# Designing a minibinder for a Dokdonia STAS/SEC14 domain-containing protein

Target sequence: MLVSESNLNNVLEDVYILKTGTYYFFEDFIISEINEGLLFDWNMAQELINLAENHYGKNNKVAYISNRIHSYSLVPQDWLKFFKARNSISAFAVVSYNEKEKSDILIERLFFKSKIKKFFDLNEAVTWAIEQQKEYKIKKTTA

Starting binder sequence: NKKDELAKEIALFIIINLPDSDLAKELVKFIEEKKDFTKDDFLKAFKKVFPNGGEEQYKELKELFQ

Every structure and binding effect described here is computed rather than measured.

## Binder helices 1, 2 and 4

Problem: Identify the predicted impact of K8E/L61F on binding strength, relative to the parent (the best design so far, here the starting binder).

Solution: Predicted strength falls sharply. In helix 1, binder K8 rests against target F111, whereas E8 only grazes target L110. In helix 4, F61 keeps the leucine's contact with target W79, but binder Q57 loses its hydrogen bond to that tryptophan. Either mutation could be responsible, and neither is kept.

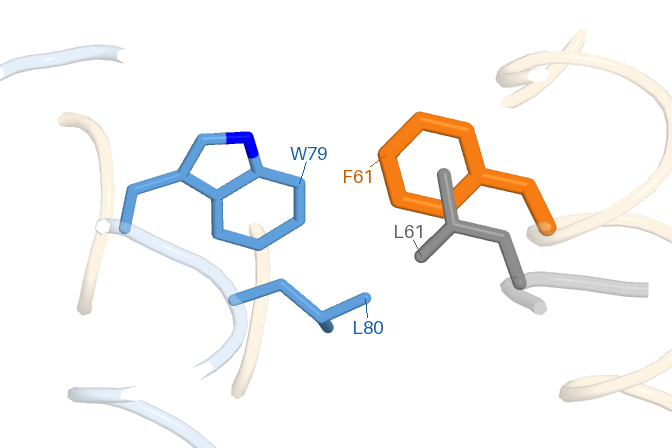
Binder mutation L61F with target W79 and L80; in close-ups, the old side chain is gray, the new one orange and target residues blue. Here and below, any dashes link polar atoms that lie close in one sampled model; the discussion ignores those that don't recur across predictions.

Problem: Is L6M/E60D expected to strengthen or weaken the complex?

Solution: It does neither, so the parent stays. In helix 1, M6 meets target F83 as leucine does. In helix 4, the shorter D60 still touches target L80 but loses the salt bridge to target K84, which suggests that this charge pair is dispensable.

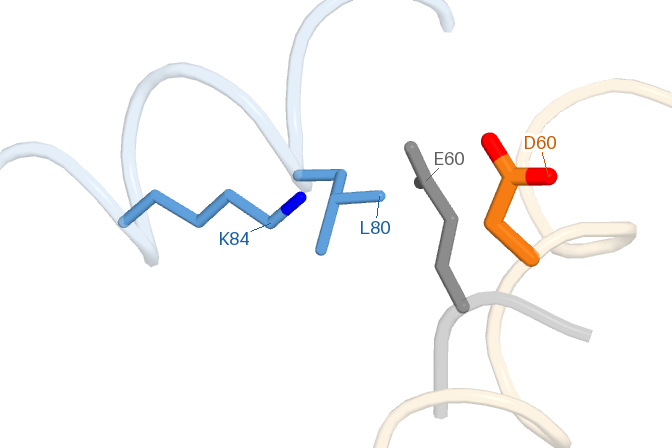
Binder mutation E60D with target L80 and K84.

Problem: Is the L12Y/E32M mutant predicted to strengthen or weaken binding?

Solution: Neither; predicted binding stays about the same, and the parent remains. Binder L12, in helix 1, touches target I107. Tyrosine also reaches target F111 and I116 and hydrogen-bonds to E108. In helix 2, M32 lies against target L106 as glutamate does. The broader contact brings no net benefit.

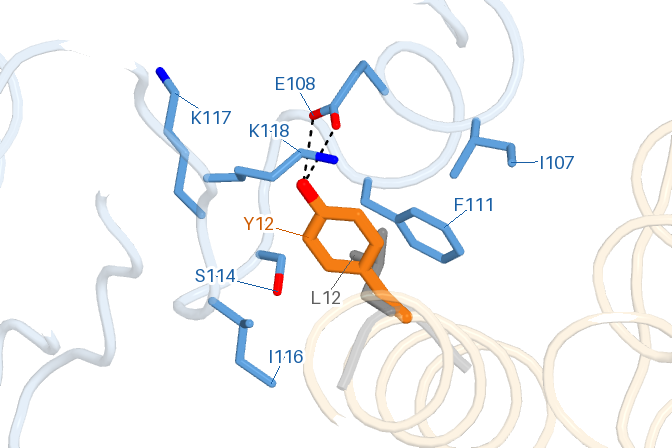
Binder mutation L12Y with target residues including I107, E108, F111 and I116.

Problem: Does L6M/L61Y sacrifice predicted binding strength?

Solution: No, strength is roughly preserved, and the parent is retained. Binder M6 again touches target F83, while position 61 shifts from target W79 to L80 on becoming tyrosine. An aromatic ring can evidently be tolerated there, which points toward K8E as the likelier culprit in K8E/L61F.

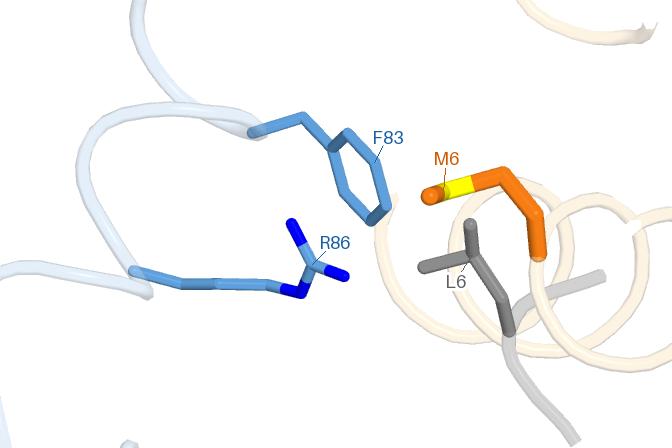
Binder mutation L6M with target F83 and R86.

Problem: Should the K8Y/E9L mutant be expected to bind worse than the parent?

Solution: Yes, much worse, and it is discarded. Binder position 8 trades target F111 for L110. Next door in helix 1, L9 keeps the glutamate's contact with target F83 and adds I116, but cannot form the salt bridge to target R86. Losing that bridge, the lysine, or both may explain the drop.

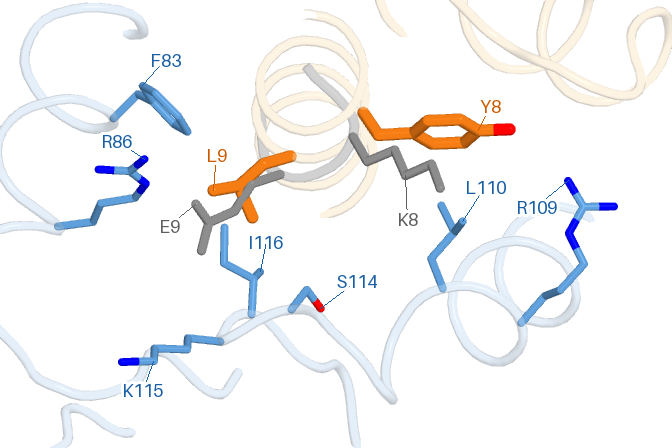
Binder mutations E9L and K8Y with target residues including F83, R86, L110 and I116.

Problem: Identify the predicted impact of L12A/Q57M on binding strength.

Solution: Predicted strength is essentially unaffected, so the parent stands. Binder A12 touches target F111 instead of I107. In helix 4, M57 still lies against target W79 but gives up the glutamine's hydrogen bonds to W79 and the Q77 backbone. Neither those bonds nor a bulky residue 12 appears essential.

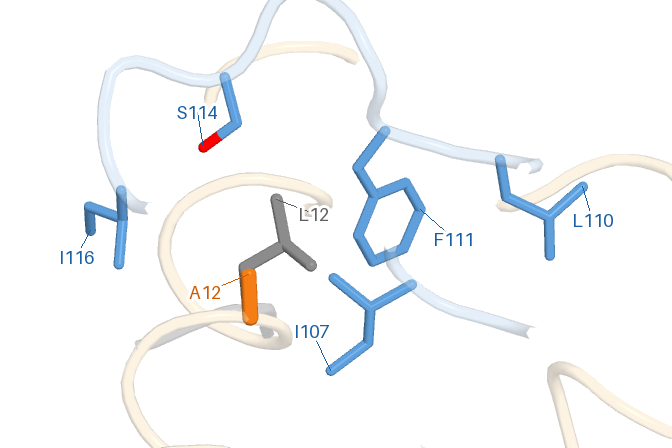
Binder mutation L12A with target residues including I107 and F111.

Problem: Is K8L/E32F expected to strengthen or weaken the complex?

Solution: It weakens the modelled complex greatly and is dropped. In the parent, binder K8 meets target F111 and binder E32 meets target L106. The mutant has no reliable docked position, so its contacts cannot be read. K8 replacement keeps accompanying steep losses, though always with a second mutation.

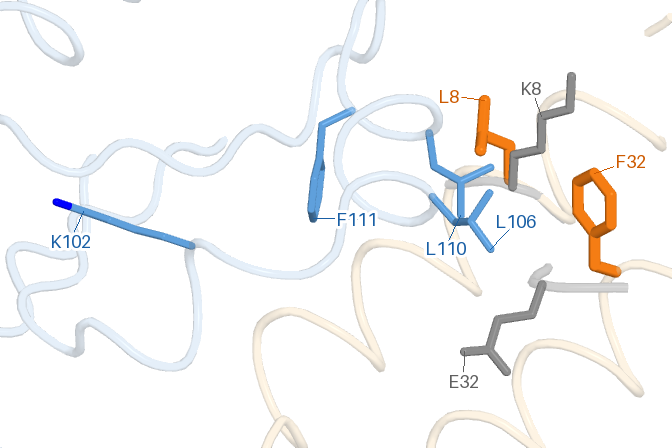
Binder mutations K8L and E32F with target K102, L106, L110 and F111.

## The surface around target W79 and F83

Problem: Is the I10K/L18D mutant predicted to strengthen or weaken binding?

Solution: It is predicted to weaken binding severely and is not kept. In the parent, binder I10 in helix 1 covers target W79 and F83, and binder L18 in the following loop covers target L74 and W79. The mutant cannot be placed with confidence, plausibly because burying charges against this nonpolar surface is costly.

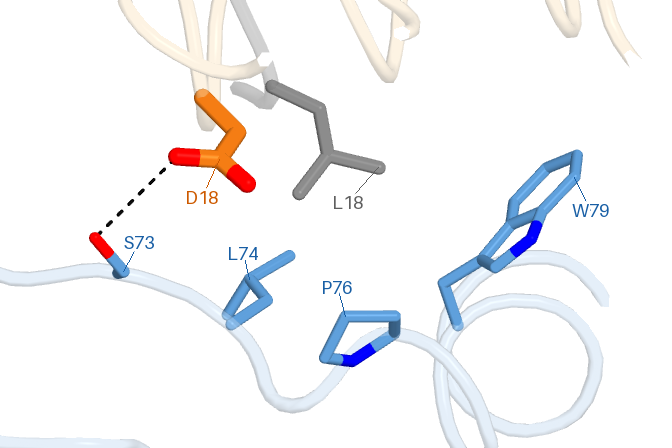
Binder mutation L18D with target S73, L74, P76 and W79.

Problem: Does L18A/L64H sacrifice predicted binding strength?

Solution: Yes, a great deal, so the parent stays. Binder A18 still touches target W79 but no longer reaches L74. In helix 4, H64 keeps the leucine's contact with target K84. Binder I10 and Q57 also lose interactions with W79, suggesting that alanine is too small to support this patch, though H64 may contribute.

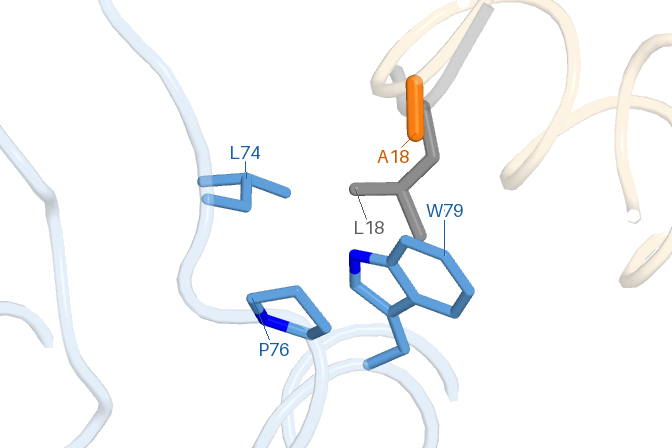
Binder mutation L18A with target L74, P76 and W79.

Problem: Should the F13K/Q57F mutant be expected to bind worse than the parent?

Solution: Yes, far worse, and it is set aside. In the parent, binder F13 in helix 1 nestles among target F82, F83, F92 and I116, while binder Q57 hydrogen-bonds to target W79 and Q77. The mutant yields no trustworthy arrangement. A charge in that hydrophobic pocket is a likely cause, although F57 cannot be cleared.

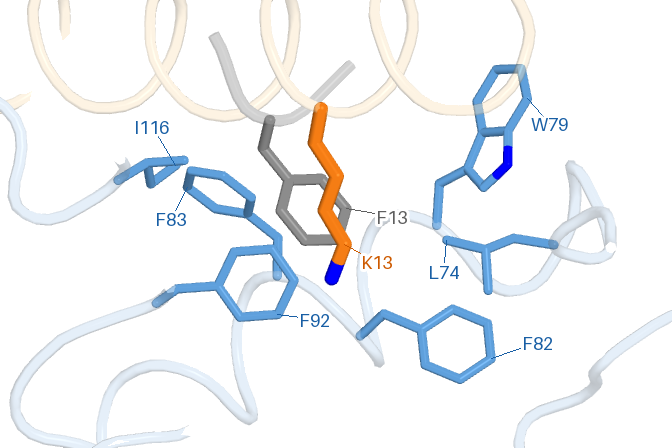
Binder mutation F13K with target residues including F82, F83, F92 and I116.

Problem: Identify the predicted impact of E5D/I14L on binding strength.

Solution: Predicted strength increases, and this mutant becomes the parent. Binder E5, in helix 1, has no stable target contact, and D5 just brushes target F112. Further along the helix, L14 lies against target W79 as isoleucine does. Binder E9 gains a hydrogen bond to target S114. A subtly better seating of the helix may be responsible, but neither mutation can be credited alone.

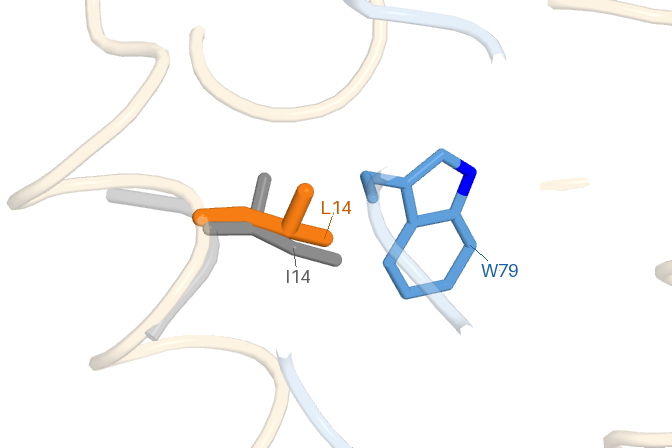
Binder mutation I14L with target W79.

## Side chains along helix 1 and their neighbors

Problem: Is E9K/Q57S expected to strengthen or weaken the complex?

Solution: It weakens the modelled complex markedly and is discarded. Binder E9 pairs with target R86 and hydrogen-bonds to S114 and the K115 backbone. K9 touches target F83 and S114 but makes none of those bonds, and its positive charge may be repelled by the arginine. Binder S57 loses the hydrogen bond to target W79 and scarcely reaches the ring.

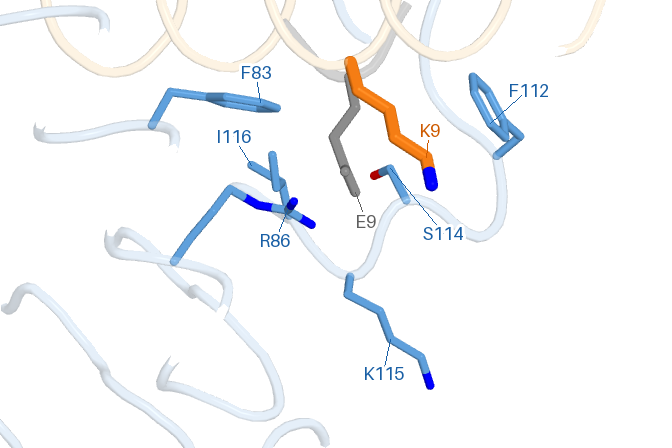
Binder mutation E9K with target residues including F83, R86, S114 and K115.

Problem: Is the N17D/F37M mutant predicted to strengthen or weaken binding?

Solution: It is predicted to weaken binding greatly, so the parent holds. At the end of helix 1, binder N17 hydrogen-bonds to target R68. D17 turns this into a salt bridge and still touches target L74 and F92. In a binder loop, M37 loses the phenylalanine's contact with target L110. That loss, or the cost of burying a charge beside nonpolar groups, may outweigh the bridge.

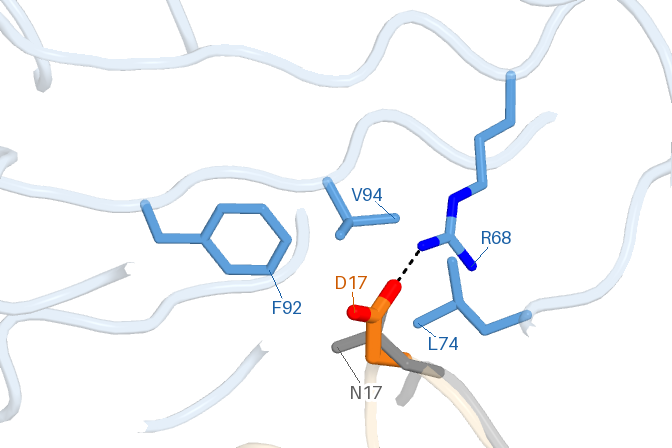
Binder mutation N17D with target R68, L74, F92 and V94.

Problem: Does I10A/L18M sacrifice predicted binding strength?

Solution: No, strength improves, and both mutations pass into the new parent. Binder A10 keeps target F83 but lets go of W79. M18 touches target L74, P76 and W79, as leucine does in the outgoing parent. Binder F42, in helix 3, now reaches W79, and binder L61 gains target L80. The smaller alanine and flexible methionine may together let the binder settle around the tryptophan.

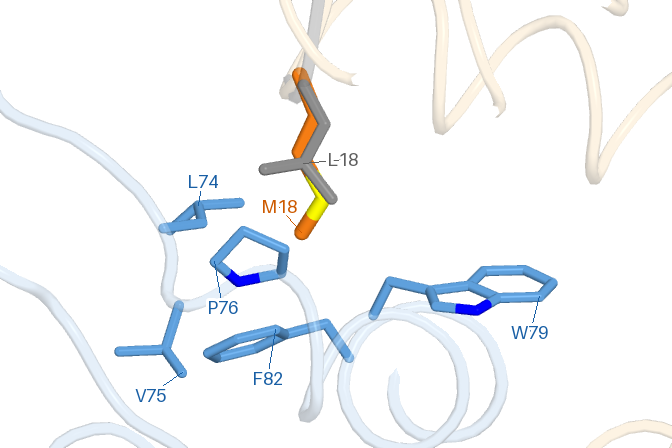
Binder mutation L18M with target residues including L74, P76 and W79.

Problem: Should the E9T/L61S mutant be expected to bind worse than the parent?

Solution: Yes, worse, and it is not adopted. Binder T9 touches only target F83, losing the glutamate's salt bridge to R86 and hydrogen bond to S114. Binder L61 covers target W79 and L80, whereas serine hardly reaches W79. Both shorter side chains give up interactions, so both may contribute.

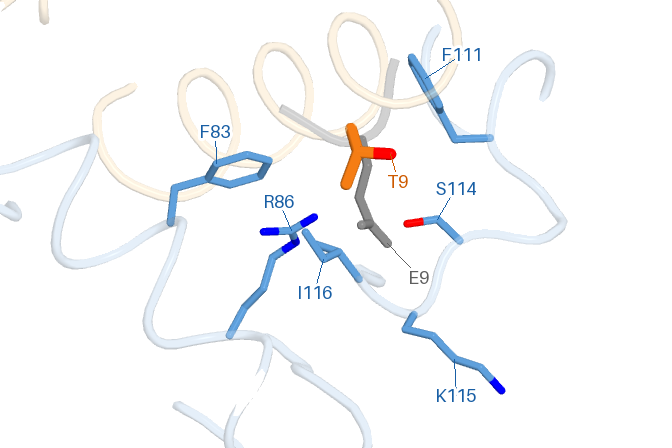
Binder mutation E9T with target residues including F83, R86 and S114.

Problem: Identify the predicted impact of A10V/L61I on binding strength.

Solution: Predicted strength decreases, and the parent is unchanged. Binder V10 adds target W79 to the alanine's contact with F83, while I61 keeps W79 but loses target L80. Binder L23 and F42 both part from W79. Branching close to the backbone at either mutated position may disturb the fit around this ring.

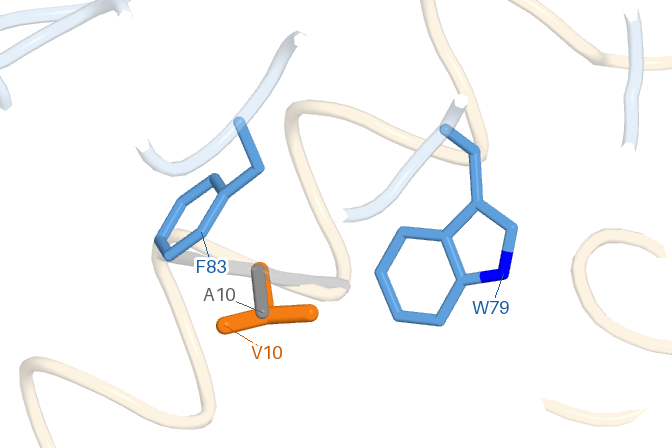
Binder mutation A10V with target W79 and F83.

Problem: Is L12F/L23N expected to strengthen or weaken the complex?

Solution: It weakens the modelled complex and is dropped. Binder F12 keeps the leucine's contacts with target I107, F111 and I116 and adds E108 and K117. In helix 2, polar N23 loses the leucine's contact with target W79. Since the similarly bulky tyrosine is tolerated at position 12, L23N is the likelier cause.

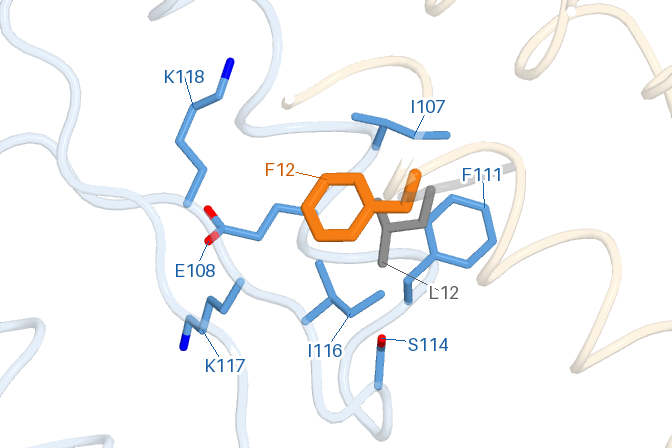
Binder mutation L12F with target residues including I107, E108, F111, I116 and K117.

Problem: Is the L12K/N17F mutant predicted to strengthen or weaken binding?

Solution: Neither; predicted binding stays about the same, and the parent is kept. Binder K12 retains target I107 and exchanges packing against F111 and I116 for a hydrogen bond to the I116 backbone. Binder F17 keeps target L74 and F92, adds V94 and I116, and hydrogen-bonds to R68 through its backbone. Both positions seem accommodating, though a gain could be masking a loss.

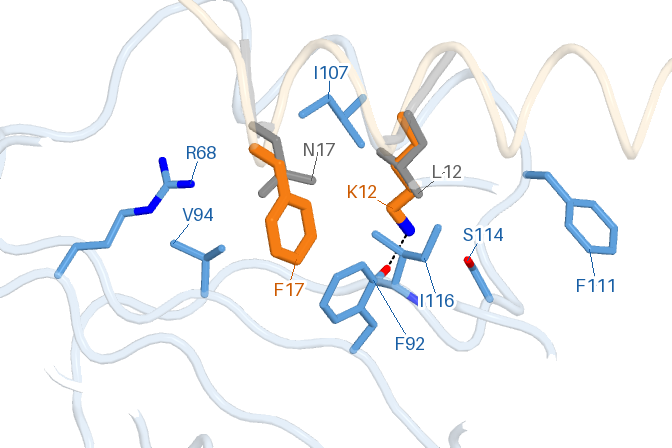
Binder mutations N17F and L12K with target residues including R68, F92, V94, I107 and I116.

## The whole interface

The best design carries E5D/I10A/I14L/L18M. It is predicted to bind far better than the starting binder, with a confidently modelled interface.

Final binder sequence: NKKDDLAKEAALFLIINMPDSDLAKELVKFIEEKKDFTKDDFLKAFKKVFPNGGEEQYKELKELFQ

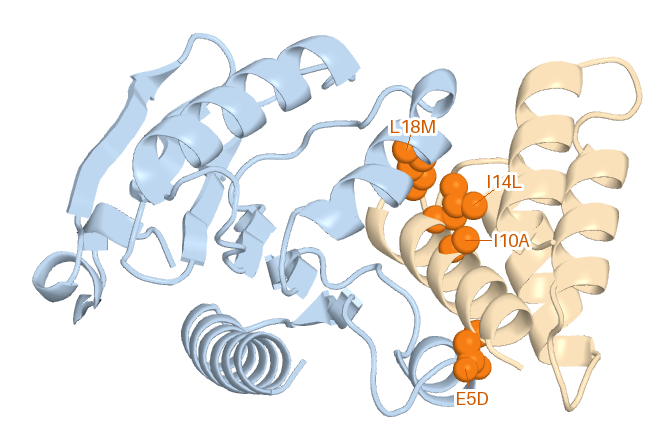
The final complex, with the target pale blue, the binder pale orange and side chains that differ from the start as orange spheres.

The predictions favor a largely hydrophobic interface carried by binder helix 1. Because mutations come in pairs, each preference is an inference. Binder F13 fills the pocket formed by target F82, F83, F92 and I116. Target W79 suits a surround of nonpolar side chains, supplied by binder L14, M18, L23, F42 and L61, with a small alanine at position 10 against target F83. Binder F37 against target L110 also seems worth keeping.

Among charged and polar residues, the predictions favor binder E9, which engages target R86 and S114, and binder K8, which lies along target L110 and F111. Every mutant replacing either fares worse. Position 17 appears to suit an uncharged residue, asparagine or phenylalanine, and position 57 accepts glutamine or methionine. Positions 6, 12 and 60 tolerate some change.

The predictions argue against charges at binder positions 10, 13, 17 and 18, very small side chains at 18 or 61, and a polar residue at 23. An extra contact or salt bridge is not enough by itself: this target appears to want a close nonpolar fit around W79 and F83, with a glutamate placed to meet R86.